The surface this nanobody covers on a Pseudomonas macro domain-containing protein is a patch of hydrophobic strand residues, bordered by helices, an acidic loop and a few basic side chains.

Target: MSTLDIFVFGSNEQGIHGKGAALCAVKKWGATKGVGVGIQGRAYAIPTKSTPRRTLPLEQVSAYVADFIEYARSHSNNRFLLSKIGCGLAGFSEQEISPLLRDAPPNVFLIDEHGEPVFLARDWASNL

Starting nanobody: QVQLQESGGGLVQPGGSLRLSCAASGDFSSVDFVGWYRQAPGHQRELVAVKFPNGNTYYTESVKGRFTISRDNARKMVYLQMNSLKPEDTAVYYCNAVRQSRGGRYPDLYDYWGQGTQVTVSS

Structure prediction before any mutation:
């Protein structure tokens, strides 16, 4: 049986997918310009910024991450390829973001800055 | 291209052991991570174990402590050692190899699958 991969990327709430992982999501994964949150094509957007230039408070990012985790739990036949959301231009450290994935289900794989799946997302904090 | 062929399945009593083998042909050196899935009748295929390029492993909760995935690059083999087998482990077991496309910052994965090997645990 096939595995349907879903690319999980950091976004802004406006869905301006202009650079980096968000642009890749549009070009390769069917993400929809103007849609800042949730499933879109074979991609899932987790907002880490309210606009392209304004980082969300960590509390709000945590709420969006929790929504993603619930989505991934209810879609156990998909393999989610999670980028290190918020750890680029949004300015969060991996120490701030990785604990939010502690409860991620086993179908969420963390990918590194070279695009390589390296471990399950729930193991991210323990591998720092 | 990579082709995979599983072997080592069979009928075993509860508490027994089996070692599944997965022989690869073709460009196994391009494979980034390997895994085992299983599918029981009437169920969807589920992930059992994964071995990542950095050596990290994952096991589904029901098999932790009983199953061990390993990879032998020199022999182009993937193994699943299954101990303390239970009737609920009965399934077709599939070897999986995943190659990442090179040259990109973002994932572009190619899956290769074997044909499966039947494991039957009967009381």
């Amino acid at each position: 049986m096939s595995t349907l991969d879903i690319f999980v990327f950091g976004s802004n709430e406006q869905g301006i997918h202009g650079k980096g992982a968000a642009l890749c999501a549009v070009k390769k994964w069917g993400a929809t310009k103007g849609v800042g949150v949730g499933i879109q094509g074979r991609a899932y957007a987790i907002p880490t910024k309210s606009t392209p230039r304004r980082t969300l408070p960590l509390e709000q990012v945590s709420a969006y991450v929790a929504d993603f985790i619930e989505y991934a739990r209810s879609h156990s036949n998909n393999r989610f390829l999670l980028s290190k959301i918020g750890c680029g231009l949004a300015g969060f450290s991996e120490q701030e973001i990785s604990p939010l994935l502690r409860d991620a289900p086993p179908n969420v794989f963390l990918i590194d800055e070279h695009g390589e799946p390296v471990f399950l997302a729930r193991d991210w904090a323990s591998n720092l | 291209q990579v082709q995979l062929q599983e072997s080592g399945g069979g009928l075993v009593q509860p508490g027994g052991s089996l070692r599944l083998s997965c022989a690869a042909s073709g460009d196994f050196s391009s494979v980034d991570f390997v895994g085992w899935y299983r599918q029981a009748p009437g169920h969807q295929r589920e992930l059992v174990a994964v071995k990542f390029p950095n050596g990290n492993t994952y096991y589904t909760e029901s098999v932790k402590g009983r199953f061990t995935i390993s990879r032998d690059n020199a022999r182009k083999m993937v193994y699943l050692q299954m101990n303390s087998l239970k009737p609920e482990d009965t399934a077709v077991y599939y070897c999986n190899a995943v190659r990442q496309s090179r040259g990109g910052r973002y994932p572009d994965l190619y899956d290769y699958w074997g044909q499966g090997t039947q494991v039957t645990v009967s009381s």

Numbering runs sequentially along each chain, without an antibody scheme. The binder's CDR1 and CDR2 lie over target F109 and P117 to L120, while CDR3 reaches across target R79 and L81 to F7, A21 and C24. Every structure and outcome here is a computed prediction, and no binding was measured. Each mutant is built on the best design so far, the parent sequence.

## Mutant 1

The changes are D32Q/F52L/G104Q/D111N. Binder F52 rests on target F109 and P117 to L120, D32 sits near the like-charged E116, G104 grazes H114, and D111 forms a salt bridge with R79.

Under this mutant, interaction with the target is predicted to be disfavoured, so the parent sequence stays. No reliable pose emerges, though losing the aromatic ring and the salt bridge are plausible costs.

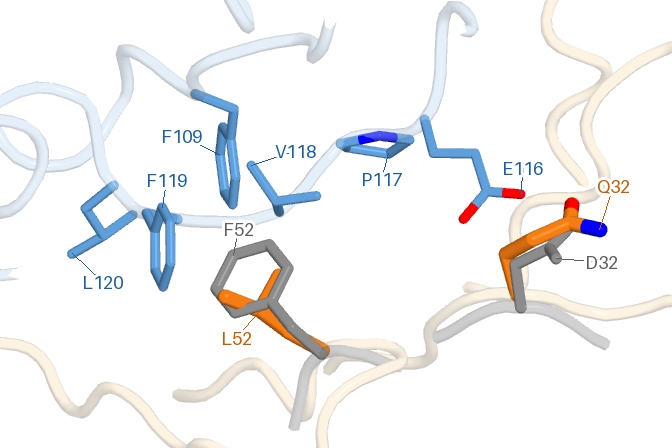
F52L and D32Q beside target F109 and E116 to L120, with old side chains gray, new ones orange and target residues blue. In every panel, a dashed line is a polar contact in that particular model; a bond that most other predictions lack is treated as absent in the text.

## Mutant 2

F33M/F52A/Y58V/P107L alters binder F33 and F52, which share target F109 and P117; Y58, on target P106 and L120; and P107, on target F7, L81 and I111.

The computed binding verdict is strongly unfavourable, and nothing is kept. The binder's placement is uncertain, but removing these rings together probably leaves the hydrophobic patch poorly covered.

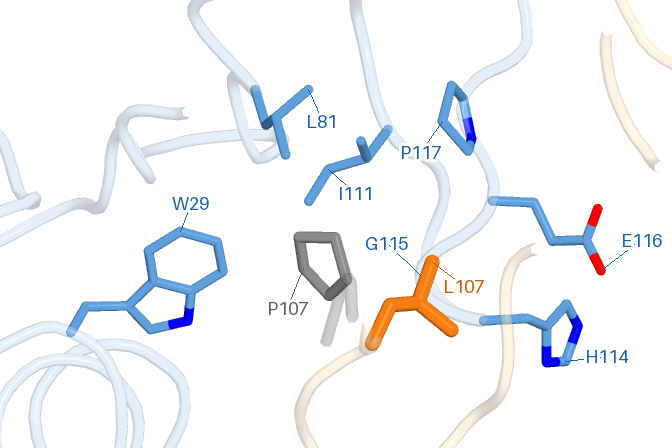
P107L near target L81, I111 and P117.

## Mutant 3

Next comes D32N/F52A/Q100R/D108G. Binder D32 faces target E116, F52 covers the hydrophobic patch, Q100 hydrogen-bonds to the backbone of target G115, and D108 has no consistent partner.

The predicted effect on binding is strongly positive, and this becomes the parent sequence. The binder shifts: R100 lies against target E116, N32 and G108 make glancing contacts, and A52 loses touch while F33 extends onto target F119 and L120. Less negative charge near the acidic loop is a likely benefit, although no change is isolated.

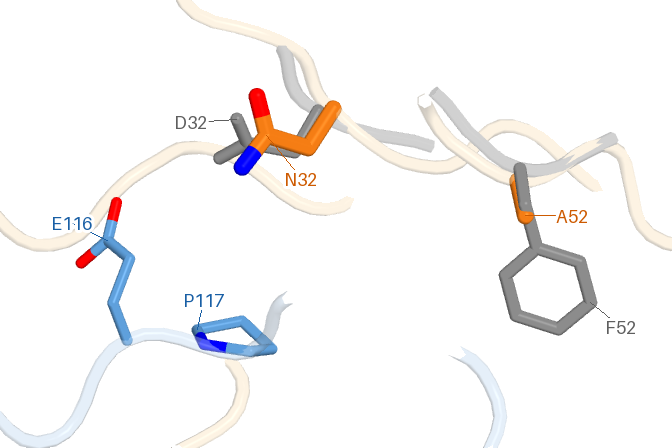
F52A and D32N with target E116 and P117, the parent overlaid on the mutant's pose.

## Mutant 4

Consider S29D/A52F/Y58H/G108D. Binder S29 and A52 make no lasting contact, G108 skims target L81, and Y58 lies on target L120, R122 and D123, hydrogen-bonding to the last.

Relative to the parent sequence, modelled affinity is raised, and all four changes carry forward. In a shifted pose, F52 regains target F109 and P117 to F119, H58 keeps L120 and D123, and D29 stays free. Salt bridges join D108 to target K28 and R42, and R100 to target E116. Refilling the hydrophobic patch may contribute to the gain.

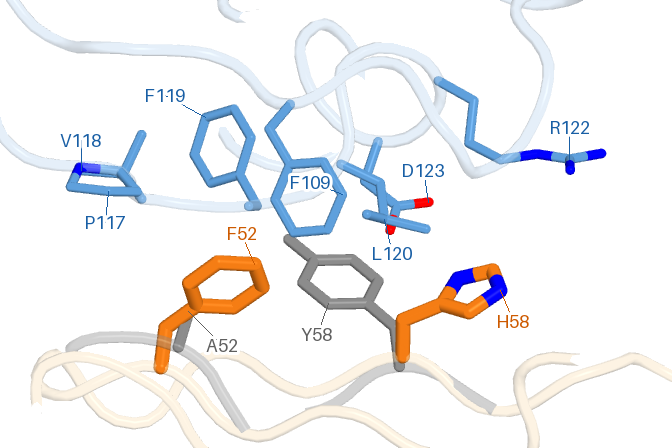
Y58H and A52F with target F109, F119, L120 and D123, the parent overlaid on the mutant's pose.

## Mutant 5

In F33S/N54D/R100Q/D111N, the outgoing F33 sits on target F109 and P117, N54 brushes V118, and R100 and D111 pair with target E116 and R79.

Should these changes be adopted, the target is expected to be held far more weakly, so they are dropped. There is no trustworthy pose, but removing a ring and both charge pairs could account for the loss.

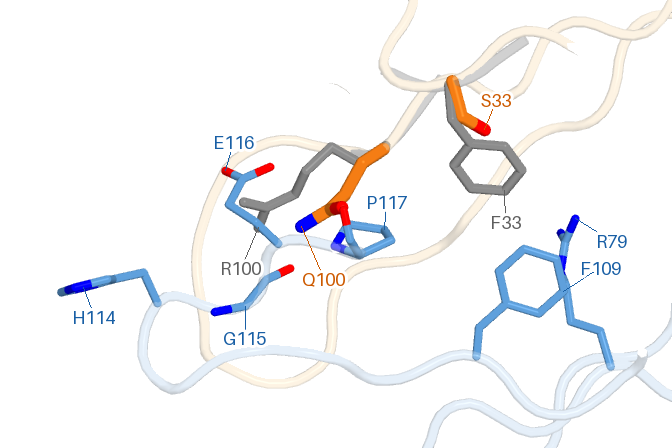
R100Q and F33S near target F109, E116 and P117.

## Mutant 6

R100L/R105N/Y106R/P107F lies wholly in CDR3. R100 pairs with target E116, R105 and P107 lie by target G115, and Y106 nestles against target F7, A21 and C24.

Under this mutant, the modelled interaction is strongly disfavoured, and the parent sequence stands. The new contacts cannot be assigned; arginine may be a poor substitute for tyrosine in that largely nonpolar niche.

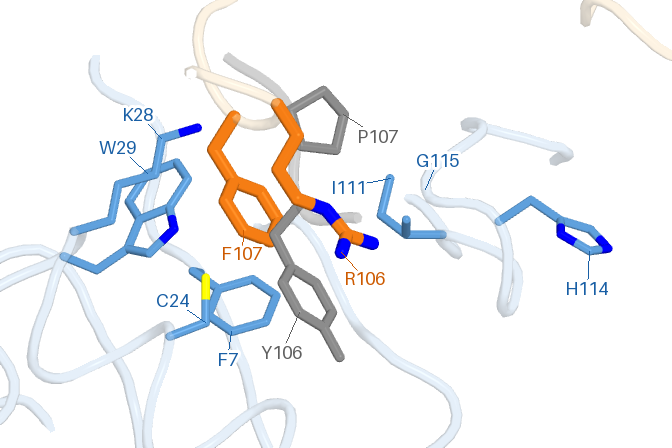
Y106R and P107F near target F7, C24, K28 and G115.

## Mutant 7

Here the changes are N56L/R105K/L109E/D111S. Binder N56 hydrogen-bonds to the target's V118 backbone, R105 skims the acidic loop, L109 rests on target R79, L81 and P117, and D111 pairs with R79.

The predicted binding verdict is unfavourable, and the mutant is set aside. The binder moves, with E109 bridging to target R42 while L56, K105 and S111 make only light contact. The new bridge apparently cannot repay the lost leucine packing and the broken bridges to target R79 and E116.

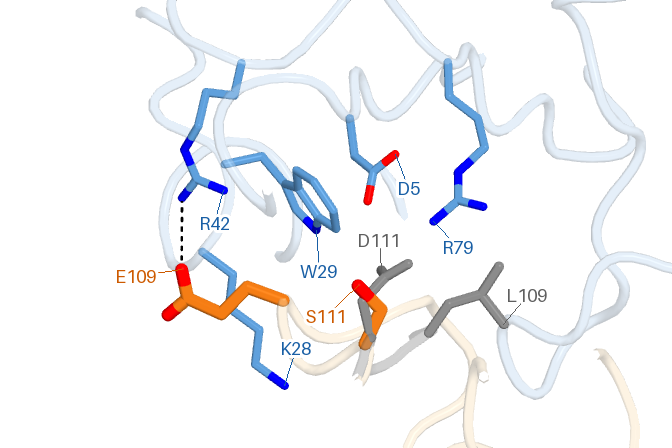
L109E and D111S with target D5, R42 and R79, the parent overlaid on the mutant's pose.

## Mutant 8

N32E/N56G/P107Y/D111A replaces N32, hydrogen-bonded to target E116; N56, on target V118 and F119; P107, against target G115; and D111, the partner of target R79.

The computed effect on binding is strongly negative, and none is retained. No clear pose results, but glutamate at 32 would put a negative charge back beside target E116.

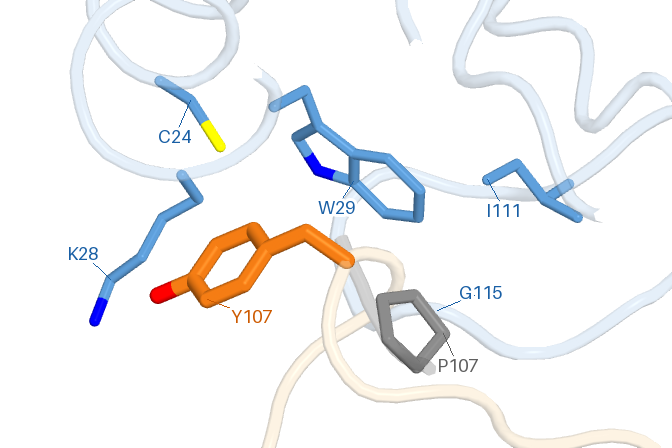
P107Y near target K28, W29, I111 and G115.

## Mutant 9

Take F33I/R100Y/P107Q/L109W. Binder F33 and L109 both touch target P117, while R100 and P107 meet target E116 and G115.

Predicted affinity falls far below that of the parent sequence, which is kept. Without a dependable pose, one can only suspect the lost positive charge, or crowding by tryptophan near target R79 and L81.

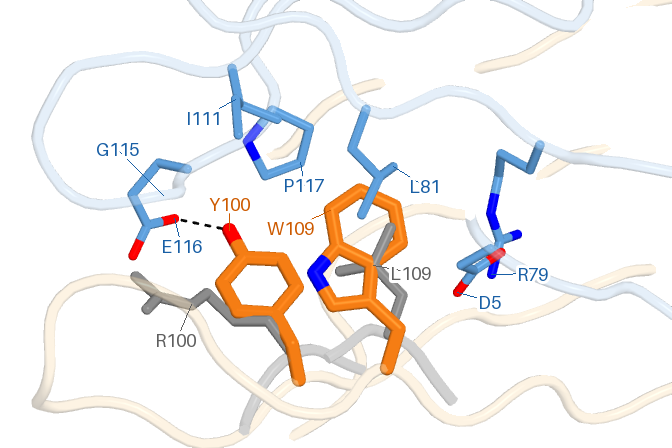
L109W and R100Y near target R79, L81, E116 and P117.

## Mutant 10

With D29S/F33T/N56G/P107Y, the binder residues replaced are the unengaged D29, F33 on target F109 and P117, N56 on target V118 and F119, and P107 on target G115.

Were these adopted, the target would be held far more weakly by prediction, so they are discarded. The geometry is unresolved. N56G and P107Y also appear in mutant 8, but neither is tested alone, and losing F33 could matter as much.

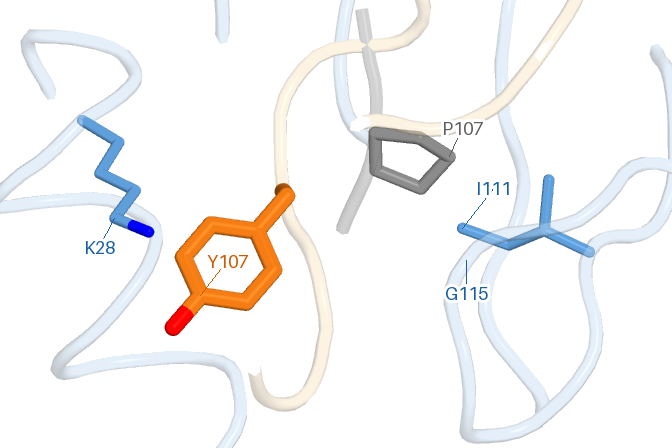
P107Y beside target K28, I111 and G115.

## Mutant 11

F52M/V98I/R100L/D111T involves F52 on the hydrophobic patch, V98 at the edge of target R79, and the salt bridges from R100 and D111.

Under this mutant, interaction is computed to be strongly disfavoured, and the parent sequence remains. No convincing arrangement appears. Neither bridge can form, and flexible methionine may cover the patch less well than a flat ring.

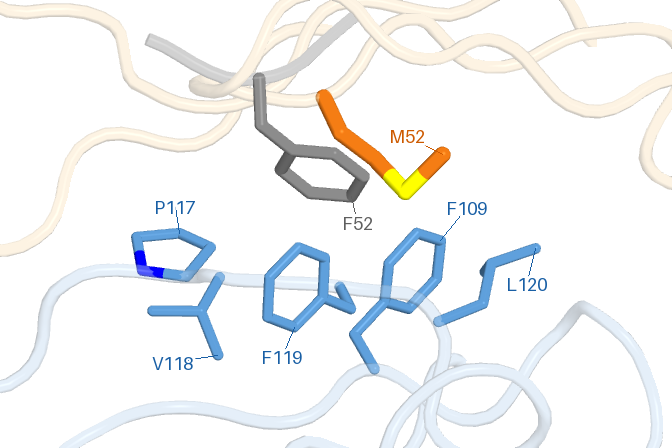
F52M near target F109 and P117 to L120.

## Mutant 12

The set is N32L/F52Y/L109F/D111E. Binder N32 bonds to target E116, F52 covers target F109, and binder L109 and D111 both meet target R79.

The modelled binding verdict is strongly unfavourable, and nothing carries forward. The pose is too uncertain for contacts to explain this. Three changes are fairly conservative, so either the fit is sensitive to size or the lost N32 hydrogen bond may be important.

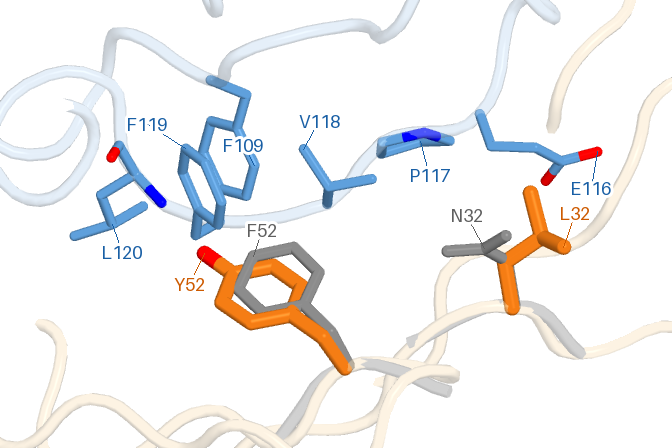
F52Y and N32L near target F109, E116, P117 and F119.

## Mutant 13

Two positions change in H58Y/D108G. Binder H58 touches target L120 and hydrogen-bonds to D123, while binder D108 bridges to target K28 and R42.

The predicted effect on binding is strongly positive, making this the parent sequence. Y58 spans target P106 and L120, and G108 only brushes target W29 and L81. F52 gains target L120 and N32 bonds to the P117 backbone, although R100 loses its salt bridge. The larger ring and a more flexible CDR3 may seat the binder better than the charge pairs did, but their contributions cannot be separated.

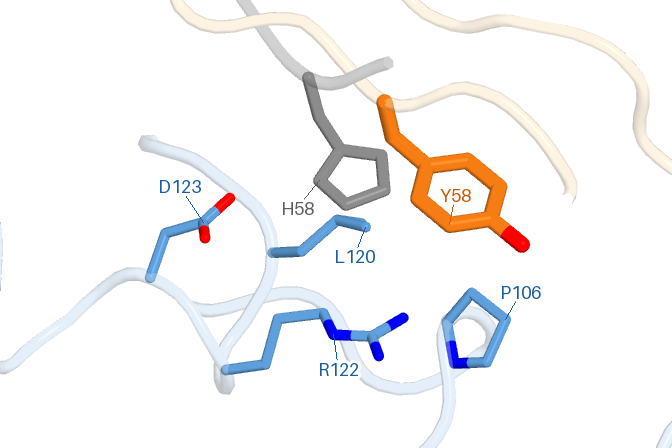
H58Y beside target P106, L120, R122 and D123.

## Mutant 14

Consider F52T/Y58V/P107A/D111Y. Binder F52 and Y58 converge on target L120, P107 lightly touches target W29, H114 and G115, and D111 pairs with target R79 close to D5.

Expected affinity is sharply lowered, leaving the parent sequence in place. The binder cannot be placed reliably. As in mutant 2, smaller side chains at both 52 and 58 probably uncover hydrophobic surface.

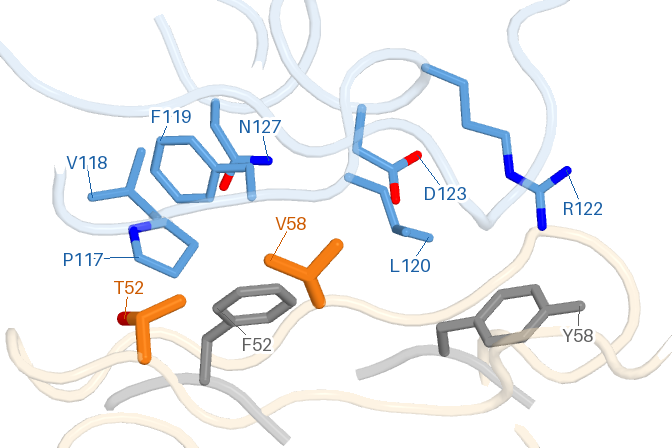
F52T and Y58V near target V118, F119, L120 and D123.

## Mutant 15

N32D/F33S/R100Q/G108D acts on N32 and R100, which between them contact target H114 to P117; F33, on target F109 and P117; and G108, by target W29 and L81.

Should it be adopted, the target is predicted to be held much more weakly, so it is dropped. No settled pose is found. Restoring the starting charges near the acidic loop may hurt, but the loss of F33 confounds that reading.

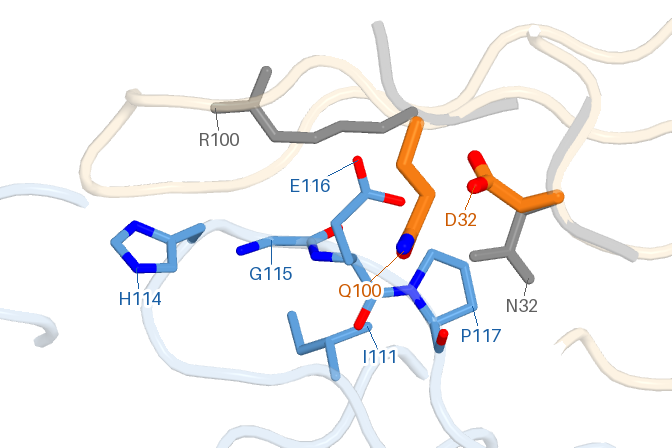
R100Q and N32D near target H114 to P117.

## Mutant 16

In F52Y/G108S/L109F/D111Y, the outgoing F52 covers target F109 and V118 to L120, G108 and L109 lie by target L81, and D111 bridges to target R79.

Under this mutant, predicted interaction is strongly disfavoured, and the parent sequence is unchanged. Its contacts are undetermined. F52Y and L109F recur from mutant 12, suggesting limited room, though both mutants also replace D111.

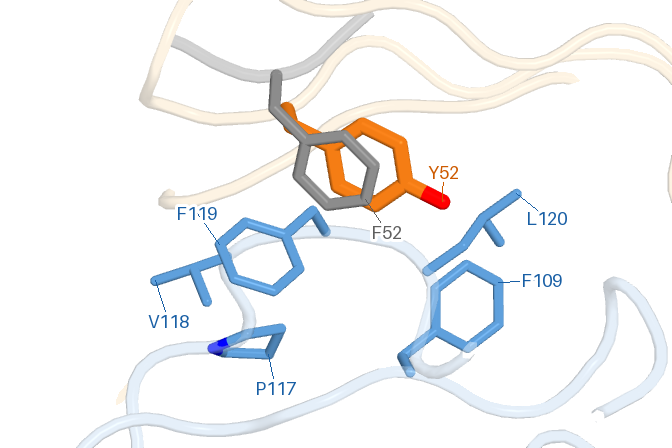
F52Y beside target F109 and P117 to L120.

## What the target wants

The best design is mutant 13, which differs from the start by S29D/D32N/Q100R/D108G and is predicted to bind far better.

Final nanobody: QVQLQESGGGLVQPGGSLRLSCAASGDFDSVNFVGWYRQAPGHQRELVAVKFPNGNTYYTESVKGRFTISRDNARKMVYLQMNSLKPEDTAVYYCNAVRRSRGGRYPGLYDYWGQGTQVTVSS

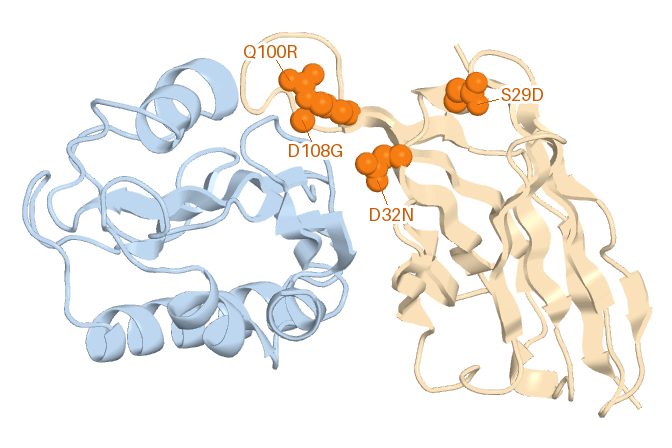
The whole final complex, with the target pale blue, the binder pale orange and side chains that differ from the start as orange spheres.

The predictions favour aromatic cover of the hydrophobic surface: binder F33 on target F109 and P117, F52 on target F109 and V118 to L120, Y58 on target P106 and L120, and Y106 in the niche around target F7, A21 and C24. Binder L109 adds aliphatic packing on target L81 and P117. Alanine at 52 appears in one improved design, where F33 takes over part of its surface, but the best design has the ring.

Along the acidic loop, they favour a neutral hydrogen-bonding asparagine at binder 32 and arginine at 100, with glycine at 108 nearby. Binder D111 pairs with target R79 in the best design, whereas D29 has no evident role.

They argue against replacing F33 or D111, shrinking 52 and 58 together, putting an acid at 32, or putting a charge or a bulky ring at binder 109. All of these come bundled with other changes, so they are trends. Extra salt bridges are no guarantee either: predicted binding is best with the hydrophobic patch well covered and no negative charge facing target E116.